# Side-chain changes in a minibinder against a Halorubrum amino acid-binding protein

An exposed β-strand edge offers backbone hydrogen bonds to almost any partner strand, so a specific binder must also match the side chains around it. On this Halorubrum amino acid-binding protein, those include a patch of helical leucines and several charged groups. All structures and outcomes here are computational predictions, and none comes from an assay.

Target sequence: MKDDENTVNAYMIRLELVDEPGELLRSLRPISENGANLLSIFHERGSVTPRGHIPVEVDLEATESQYEAIVADLQNGGINVIQAGEERYSESLVCVLSGHIVDTDLSDTLSQIQDGSNATVTDLSLSAPQGTRNTSSARLRLAVEEGGVSETLETIRGIADAKDLHLIEPLTRGEL

Starting minibinder, 69 residues: DERELIVHIFLPLPISRREAVREFREYEADLGELFAAMNPGFDVASELVVRKVPGGFRAEIRYRTVPPQ

A model of the two together, with the target as the first chain:
Amino acid sequence: MKDDENTVNAYMIRLELVDEPGELLRSLRPISENGANLLSIFHERGSVTPRGHIPVEVDLEATESQYEAIVADLQNGGINVIQAGEERYSESLVCVLSGHIVDTDLSDTLSQIQDGSNATVTDLSLSAPQGTRNTSSARLRLAVEEGGVSETLETIRGIADAKDLHLIEPLTRGEL
Amino acid sequence: DERELIVHIFLPLPISRREAVREFREYEADLGELFAAMNPGFDVASELVVRKVPGGFRAEIRYRTVPPQ
Repeated sequence: MKDDENTVNAYMIRLELVDEPGELLRSLRPISENGANLLSIFHERGSVTPRGHIPVEVDLEATESQYEAIVADLQNGGINVIQAGEERYSESLVCVLSGHIVDTDLSDTLSQIQDGSNATVTDLSLSAPQGTRNTSSARLRLAVEEGGVSETLETIRGIADAKDLHLIEPLTRGEL
Repeated sequence: DERELIVHIFLPLPISRREAVREFREYEADLGELFAAMNPGFDVASELVVRKVPGGFRAEIRYRTVPPQ
């Protein structure tokens, strides 16, 4: 059914910010001014994008028209929107790989995931507390088309098995 | 109308704990003003928790609307 045109949906917007004071607040004003409800903000100043900018993830609730205005205003304000989508919040997959991730295979692992699925790796957070030559963990965030999460997880499981990595699936997975 | 916002911030080393807390308080103040503006007619309460983690410091800032007097 498509009768709920005024429906409030959950959205996830991923931004790149220059690493300057006040940039976070400046990026959030289009969201507040267009009437959306902010749910959460992740500001990871230890991570950088390929452009050397700081990624920010914002979860919000908005109608479709509010969401479209927000994205337009962000872009018109010169804020780089890495990813945004009408139902993309439900299409985001977060998982963790554990093992010898960095030694030789991280780039190949990311390439195989993207080549073998309709997913795009949009964020990577690597934790190597004992150095990259030991067991590490990598948290991956992937943009996945609606309904494609199960297929994407299956692909990642296959890659993890082939590389002797342990896959930790989304935290909302129950003990069923 | 009653709302909650959770903010997560990571600041990497070599920042000291003292400096990290100062920056987290600035985020708390700035985002608190934004949250208040988004929720007119309510007071805003916030809680800041700071934690030393591998590689730096992490903060969680939780905002809540509070009914006005």

The binder's first strand pairs with the target's edge, from Leu39 to Arg45, through the backbones of binder Ile6, His8 and Phe10. Its first helix covers target Leu24, Leu25 and Leu28. Each round modifies the current lead and is compared with it.

## Round 1: L34S

With L34S, predicted binding drops. Binder Leu34, in the first helix, rests against target Leu25 and Leu28, whereas the serine variant has no reliable placement. A small hydroxyl side chain probably leaves those leucines poorly covered. The starting design remains the lead.

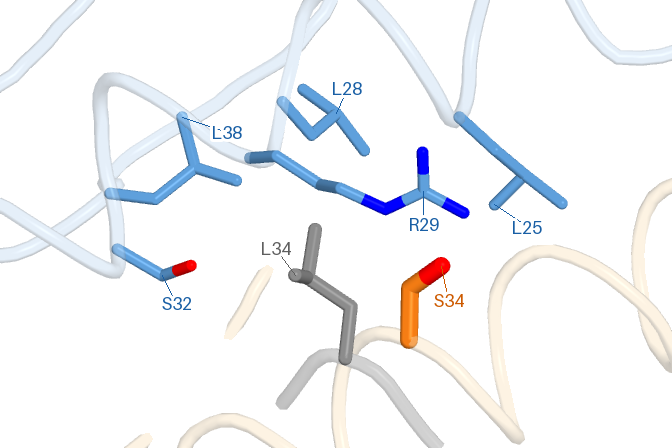
L34S near target Leu25 and Leu28, with the old side chain gray, the new one orange and target residues blue. Here and below, any dashes link polar atoms that lie close in one sampled model; the text counts only contacts that most of the models share.

## Round 2: F10P

The F10P change is predicted to hurt and is discarded. Binder Phe10 makes backbone hydrogen bonds with target His43 and Arg45 and touches Glu44 and Gly46. Proline lacks an amide hydrogen and distorts strands, which may explain why the modelled complex becomes uncertain.

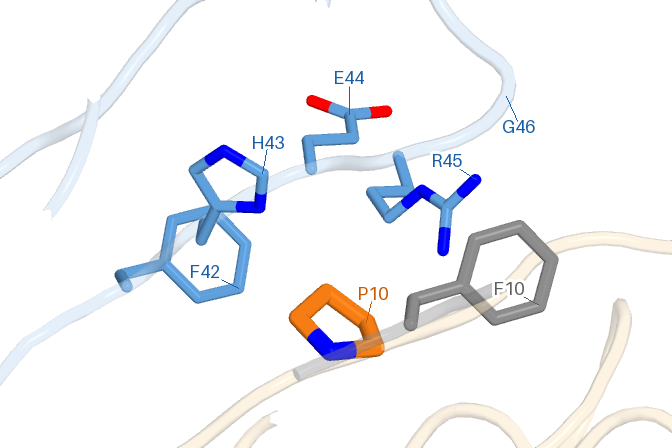
F10P beside target His43, Glu44, Arg45 and Gly46.

## Round 3: A37E

When A37E is applied, the predicted interaction strengthens. Binder Ala37, in the first helix, has no stable target contact. Glutamate supplies the reach and negative charge for a salt bridge with target Arg29, the likely source of the gain. This variant becomes the current lead.

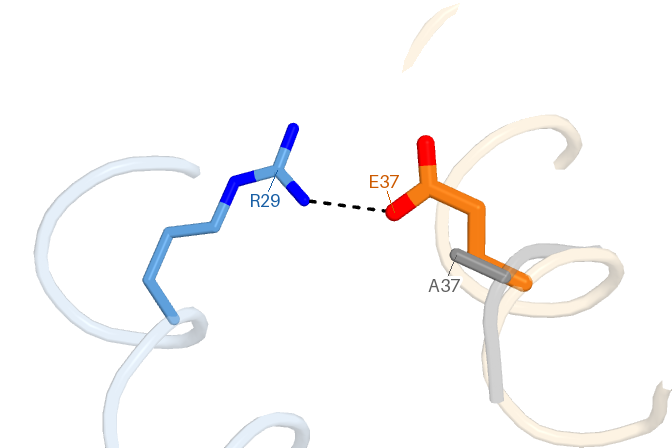
A37E and target Arg29.

## Round 4: L5W and L11W

With L5W and L11W, modelled binding falls sharply. On the pairing strand, binder Leu5 lies along target Leu38, Leu39, Ser40 and Ile41, while Leu11 meets target Arg45. The variant cannot be placed confidently, perhaps because one or both indoles crowd the strand edge. Neither is kept.

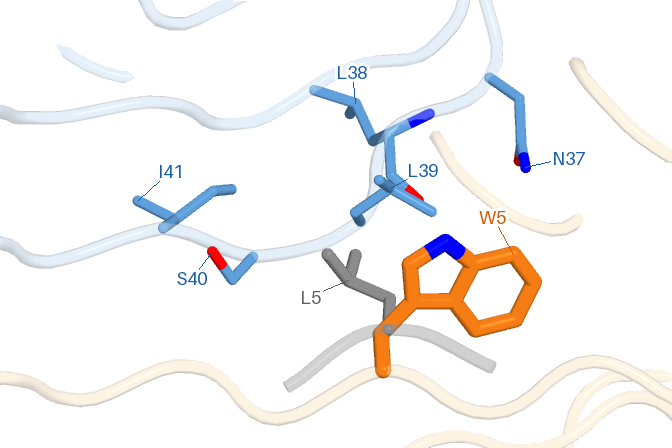
L5W near target Leu38 to Ile41, with the variant laid onto the earlier pose.

## Round 5: L31I and L34E

L31I with L34E seems to hurt predicted binding, and the lead stands. Binder Leu31 covers target Leu24, next to the Leu34 contact, but the variant's position is unresolved. A carboxylate among leucines is a plausible cost, although β-branching in the helix at position 31 could also contribute.

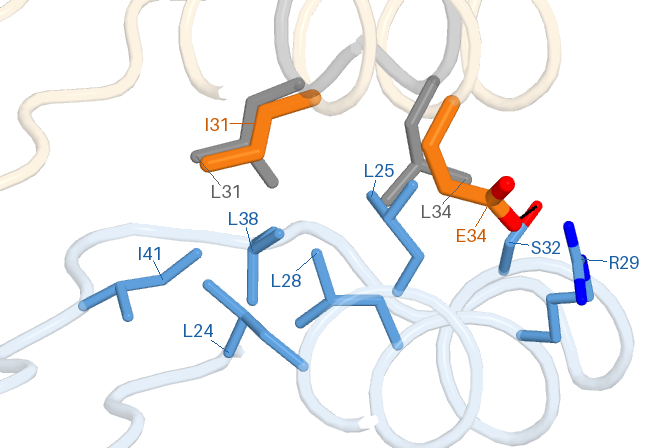
L31I and L34E near target Leu24, Leu25 and Leu28.

## Round 6: D30I

When D30I is applied, binding is expected to weaken. Helical binder Asp30 touches target Leu25, and so does isoleucine. The contacts do not explain why a hydrophobic residue fares worse here. Aspartate stays.

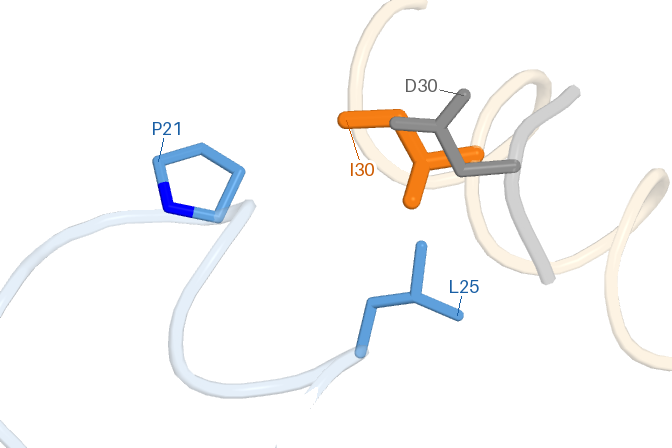
D30I near target Pro21 and Leu25.

## Round 7: L5M and L34F

With L5M and L34F, computed binding drops steeply, and both are discarded. The binder leucines they replace anchor the strand and helix respectively, and no dependable complex emerges. Both replacements are nonpolar, suggesting that shape matters at one or both sites.

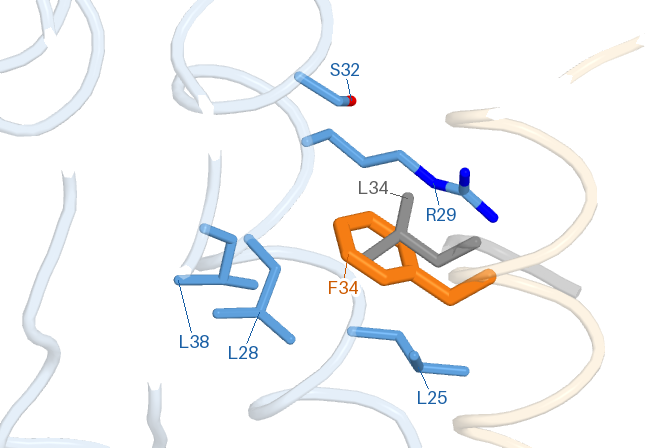
L34F near target Leu25, Leu28 and Leu38.

## Round 8: L11I and E33A

L11I with E33A is predicted to help, and both are carried forward. Binder Ile11 retains leucine's contact with target Arg45, helical position 33 has no steady contact either way, and binder Asp30 now only grazes target Leu25. Isoleucine favors strands and alanine favors helices, so either might stabilize the binder's fold.

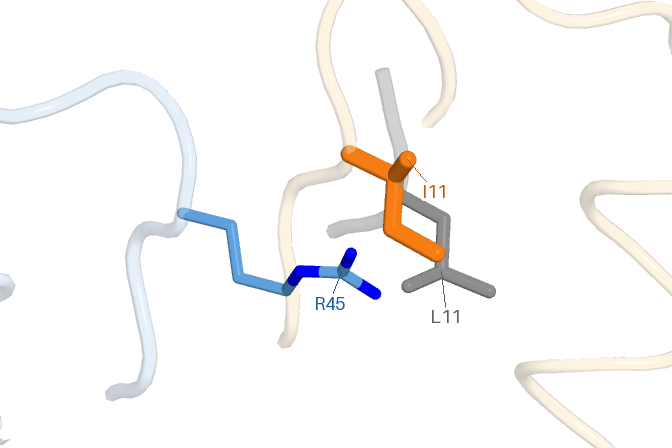
L11I beside target Arg45.

## Round 9: L5K and L31F

When L5K and L31F are applied, the predicted interaction weakens greatly. The binder's leucine contacts with the target strand and Leu24 give way to an uncertain arrangement. Charge at a largely nonpolar site, a bulky ring at position 31, or both may be responsible. The lead is unchanged.

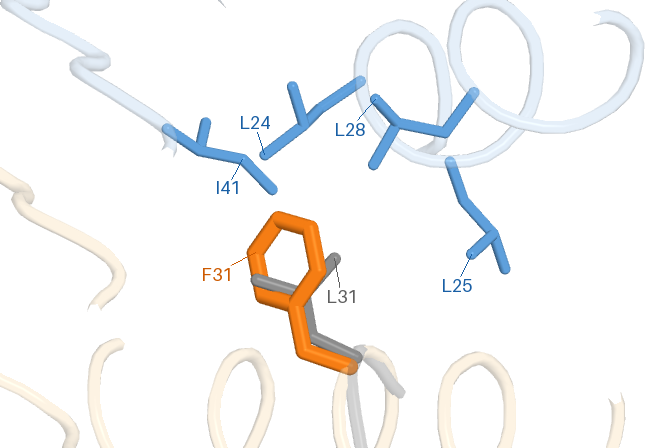
L31F near target Leu24, Leu28 and Ile41, with the variant laid onto the earlier pose.

## Round 10: L5I and D30S

With L5I and D30S, predicted binding falls sharply, and neither is retained. The variant has no convincing placement. Binder Asp30 only brushes target Leu25, so suspicion falls on position 5, where even leucine's isomer may fit the target strand poorly. The pairing leaves that unproven.

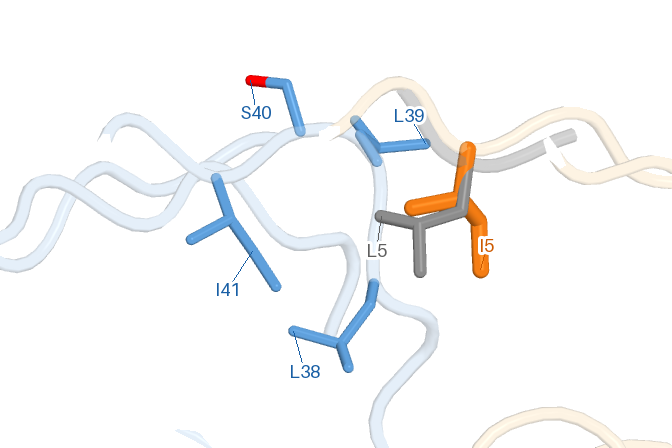
L5I near target Leu38 to Ile41, with the variant laid onto the earlier pose.

## Round 11: H8N and L34F

H8N with L34F seems to hurt computed binding, so the lead stands. Binder Asn8 preserves histidine's backbone bonds to target Ile41 and His43 and its contact with Phe42. Binder Phe34 keeps target Leu25, Leu28 and Arg29 and adds Ser32 and Leu38, while binder Asp30 regains Leu25.

These broader contacts do not explain the decline. However, Phe34 is compatible with a defined complex here, which points toward L5M in round 7's larger loss.

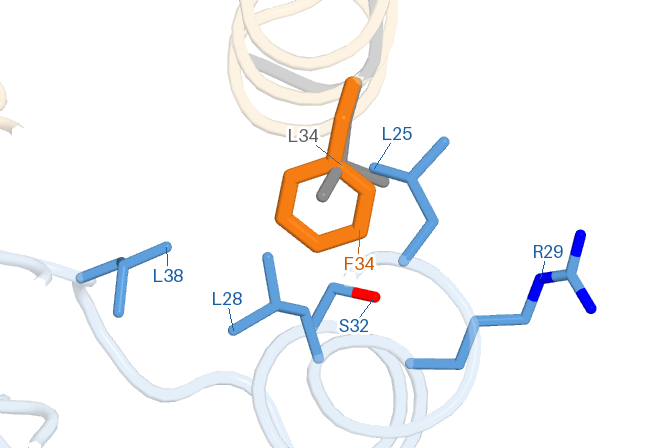
L34F near target Leu25, Leu28, Arg29, Ser32 and Leu38, with the old binder laid onto the new pose.

## Round 12: F10Y and I11A

When F10Y and I11A are applied, binding is expected to weaken markedly, and both are dropped. Binder Phe10 and Ile11 hold the strand's end against target His43 to Gly46, but the variant's placement is unreliable. Alanine offers Arg45 less surface, and tyrosine's hydroxyl may be hard to accommodate. Their effects cannot be separated.

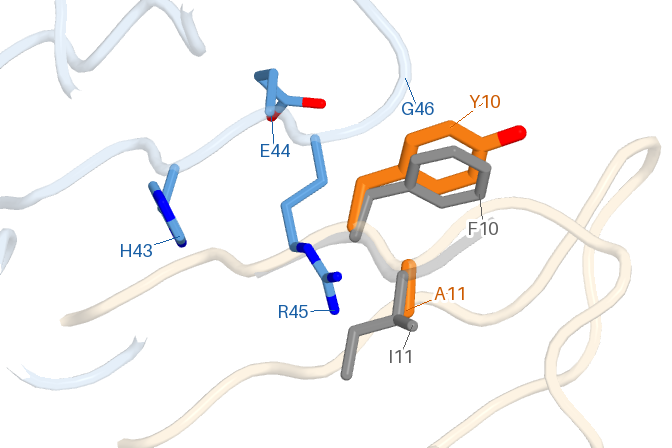
F10Y and I11A beside target His43 to Gly46.

## Round 13: L5K and L31Q

With L5K and L31Q, modelled binding drops steeply, leaving the lead unchanged. Polar groups replace the binder leucines facing the target strand and Leu24, and the docking is uncertain. The resemblance to round 9 implicates the shared lysine without clearing either replacement at position 31.

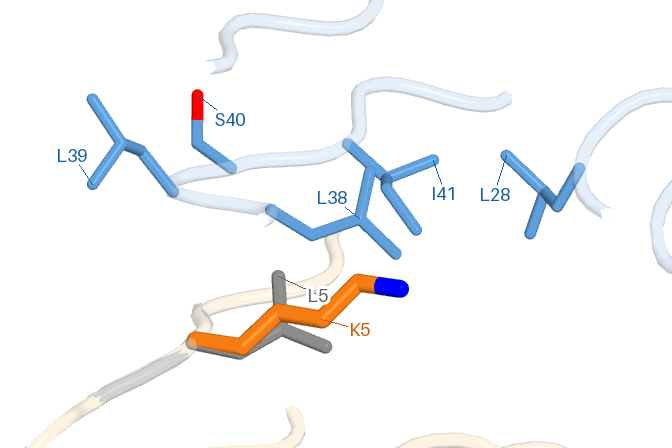
L5K near target Leu38 to Ile41, with the variant laid onto the earlier pose.

## Round 14: R3K and F35Y

R3K with F35Y is predicted to help, and both enter the lead. On the binder's first strand, Lys3 touches target Asn37 more lightly than arginine does. In the helix, Tyr35 keeps phenylalanine's faint contact with target Leu38 and also grazes Asn37. A hydroxyl may suit this polar rim, but such marginal contacts hardly explain the gain.

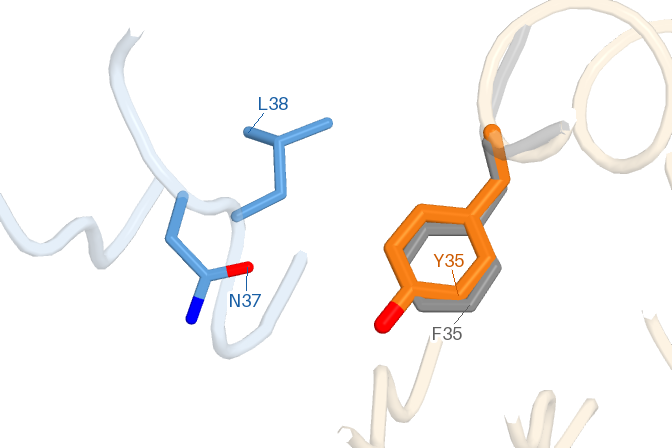
F35Y near target Asn37 and Leu38.

## Round 15: E19R, F42W, A45V and E60V

When E19R, F42W, A45V and E60V are applied, the predicted interaction strengthens, and all are kept. These binder positions lie in the first helix, a loop, the second strand and the third strand, respectively. None contacts the target steadily before or after, although binder Lys3 settles more firmly against target Asn37. The benefit may be indirect, perhaps through the valines' preference for strands.

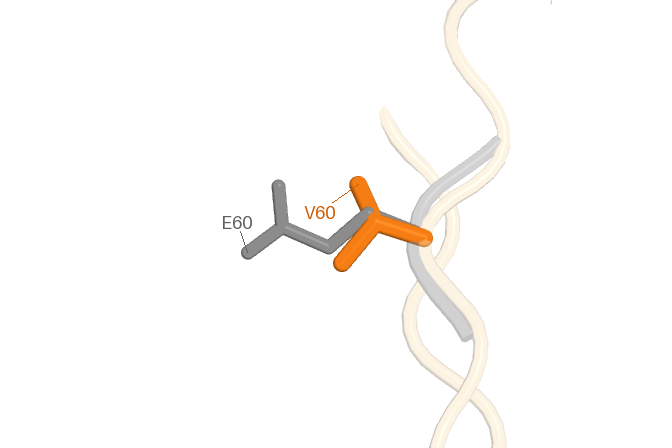
E60V, with no target residue close enough to be drawn.

## Round 16: L13G and E37A

With L13G and E37A, predicted binding drops, and neither is adopted. Binder Ala37 forfeits the salt bridge to target Arg29, and binder Leu34 loses that arginine too. This agrees with round 3, although glycine at position 13, a loop site without steady target contact, could add unfavorable flexibility.

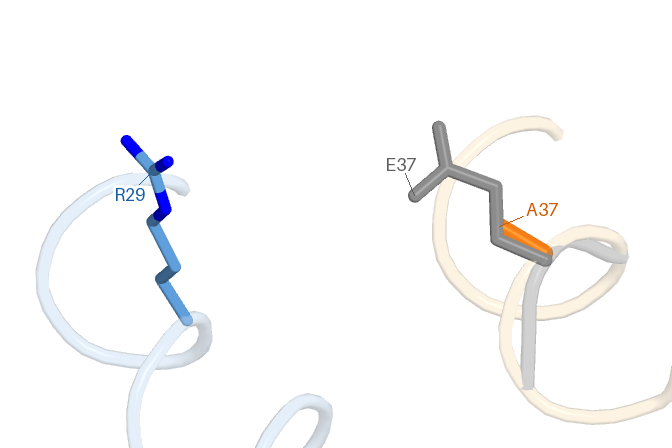
E37A and target Arg29.

## Round 17: L5Q and I11T

L5Q with I11T seems to hurt predicted binding severely, and both are discarded. Polar side chains replace the binder's nonpolar contacts with target Leu38 to Ile41 and Arg45, and no trustworthy complex results. Both ends of the paired strand may lose support.

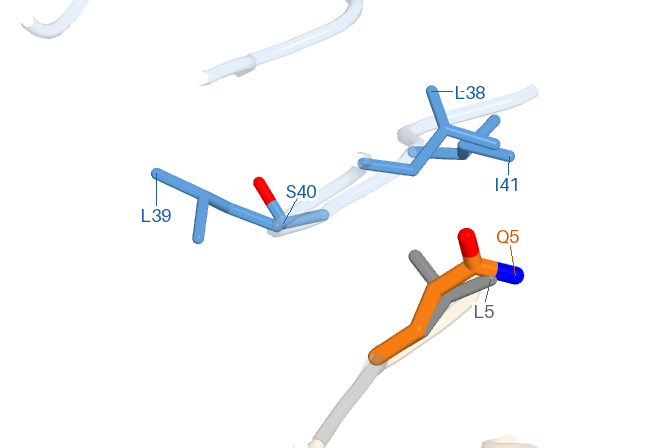
L5Q near target Leu38 to Ile41, with the variant laid onto the earlier pose.

## What the predictions favor at this site

The best design is the round 15 lead, carrying R3K, L11I, E19R, E33A, F35Y, A37E, F42W, A45V and E60V. Its interface is modelled confidently, and its predicted binding is far better than the start's.

Final sequence: DEKELIVHIFIPLPISRRRAVREFREYEADLGALYAEMNPGWDVVSELVVRKVPGGFRAVIRYRTVPPQ

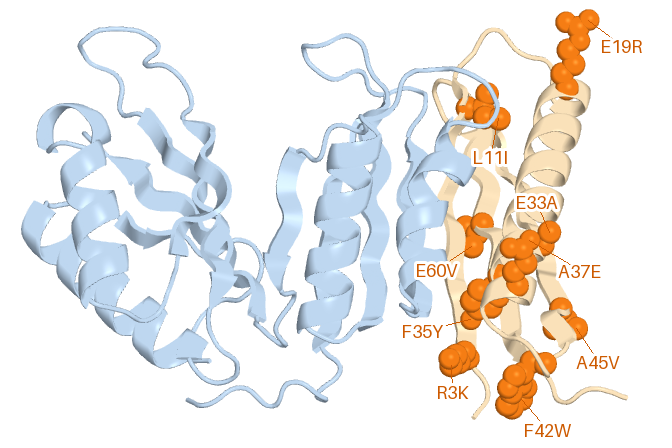
The final complex, with the target pale blue, the binder pale orange and side chains that differ from the start as orange spheres.

The predictions favor an uninterrupted binder strand, bonded to the target edge through positions 6, 8 and 10, with phenylalanine at 10 and isoleucine or leucine at 11 against target Arg45. They favor leucine at binder position 5: every variant replacing it fares far worse, though each carries a second change.

On the binder helix, Leu31 and Leu34 suit the target's leucine patch, supported by Tyr27 against target Leu24 and His43 and by Met38 against target Ser32 and Leu38. Complementary charges complete the interface. Binder Glu37 opposite target Arg29 is the one gain shown in isolation, while the untested bridges from binder Glu23 to target Arg45 and binder Arg58 to target Glu44 are present in both the starting and final designs.

The models disfavor proline at binder position 10, isoleucine at 30 and small polar or charged groups at 34. They also give no support to enlarging the interface leucines, since even a variant with broader contacts is predicted to bind less well.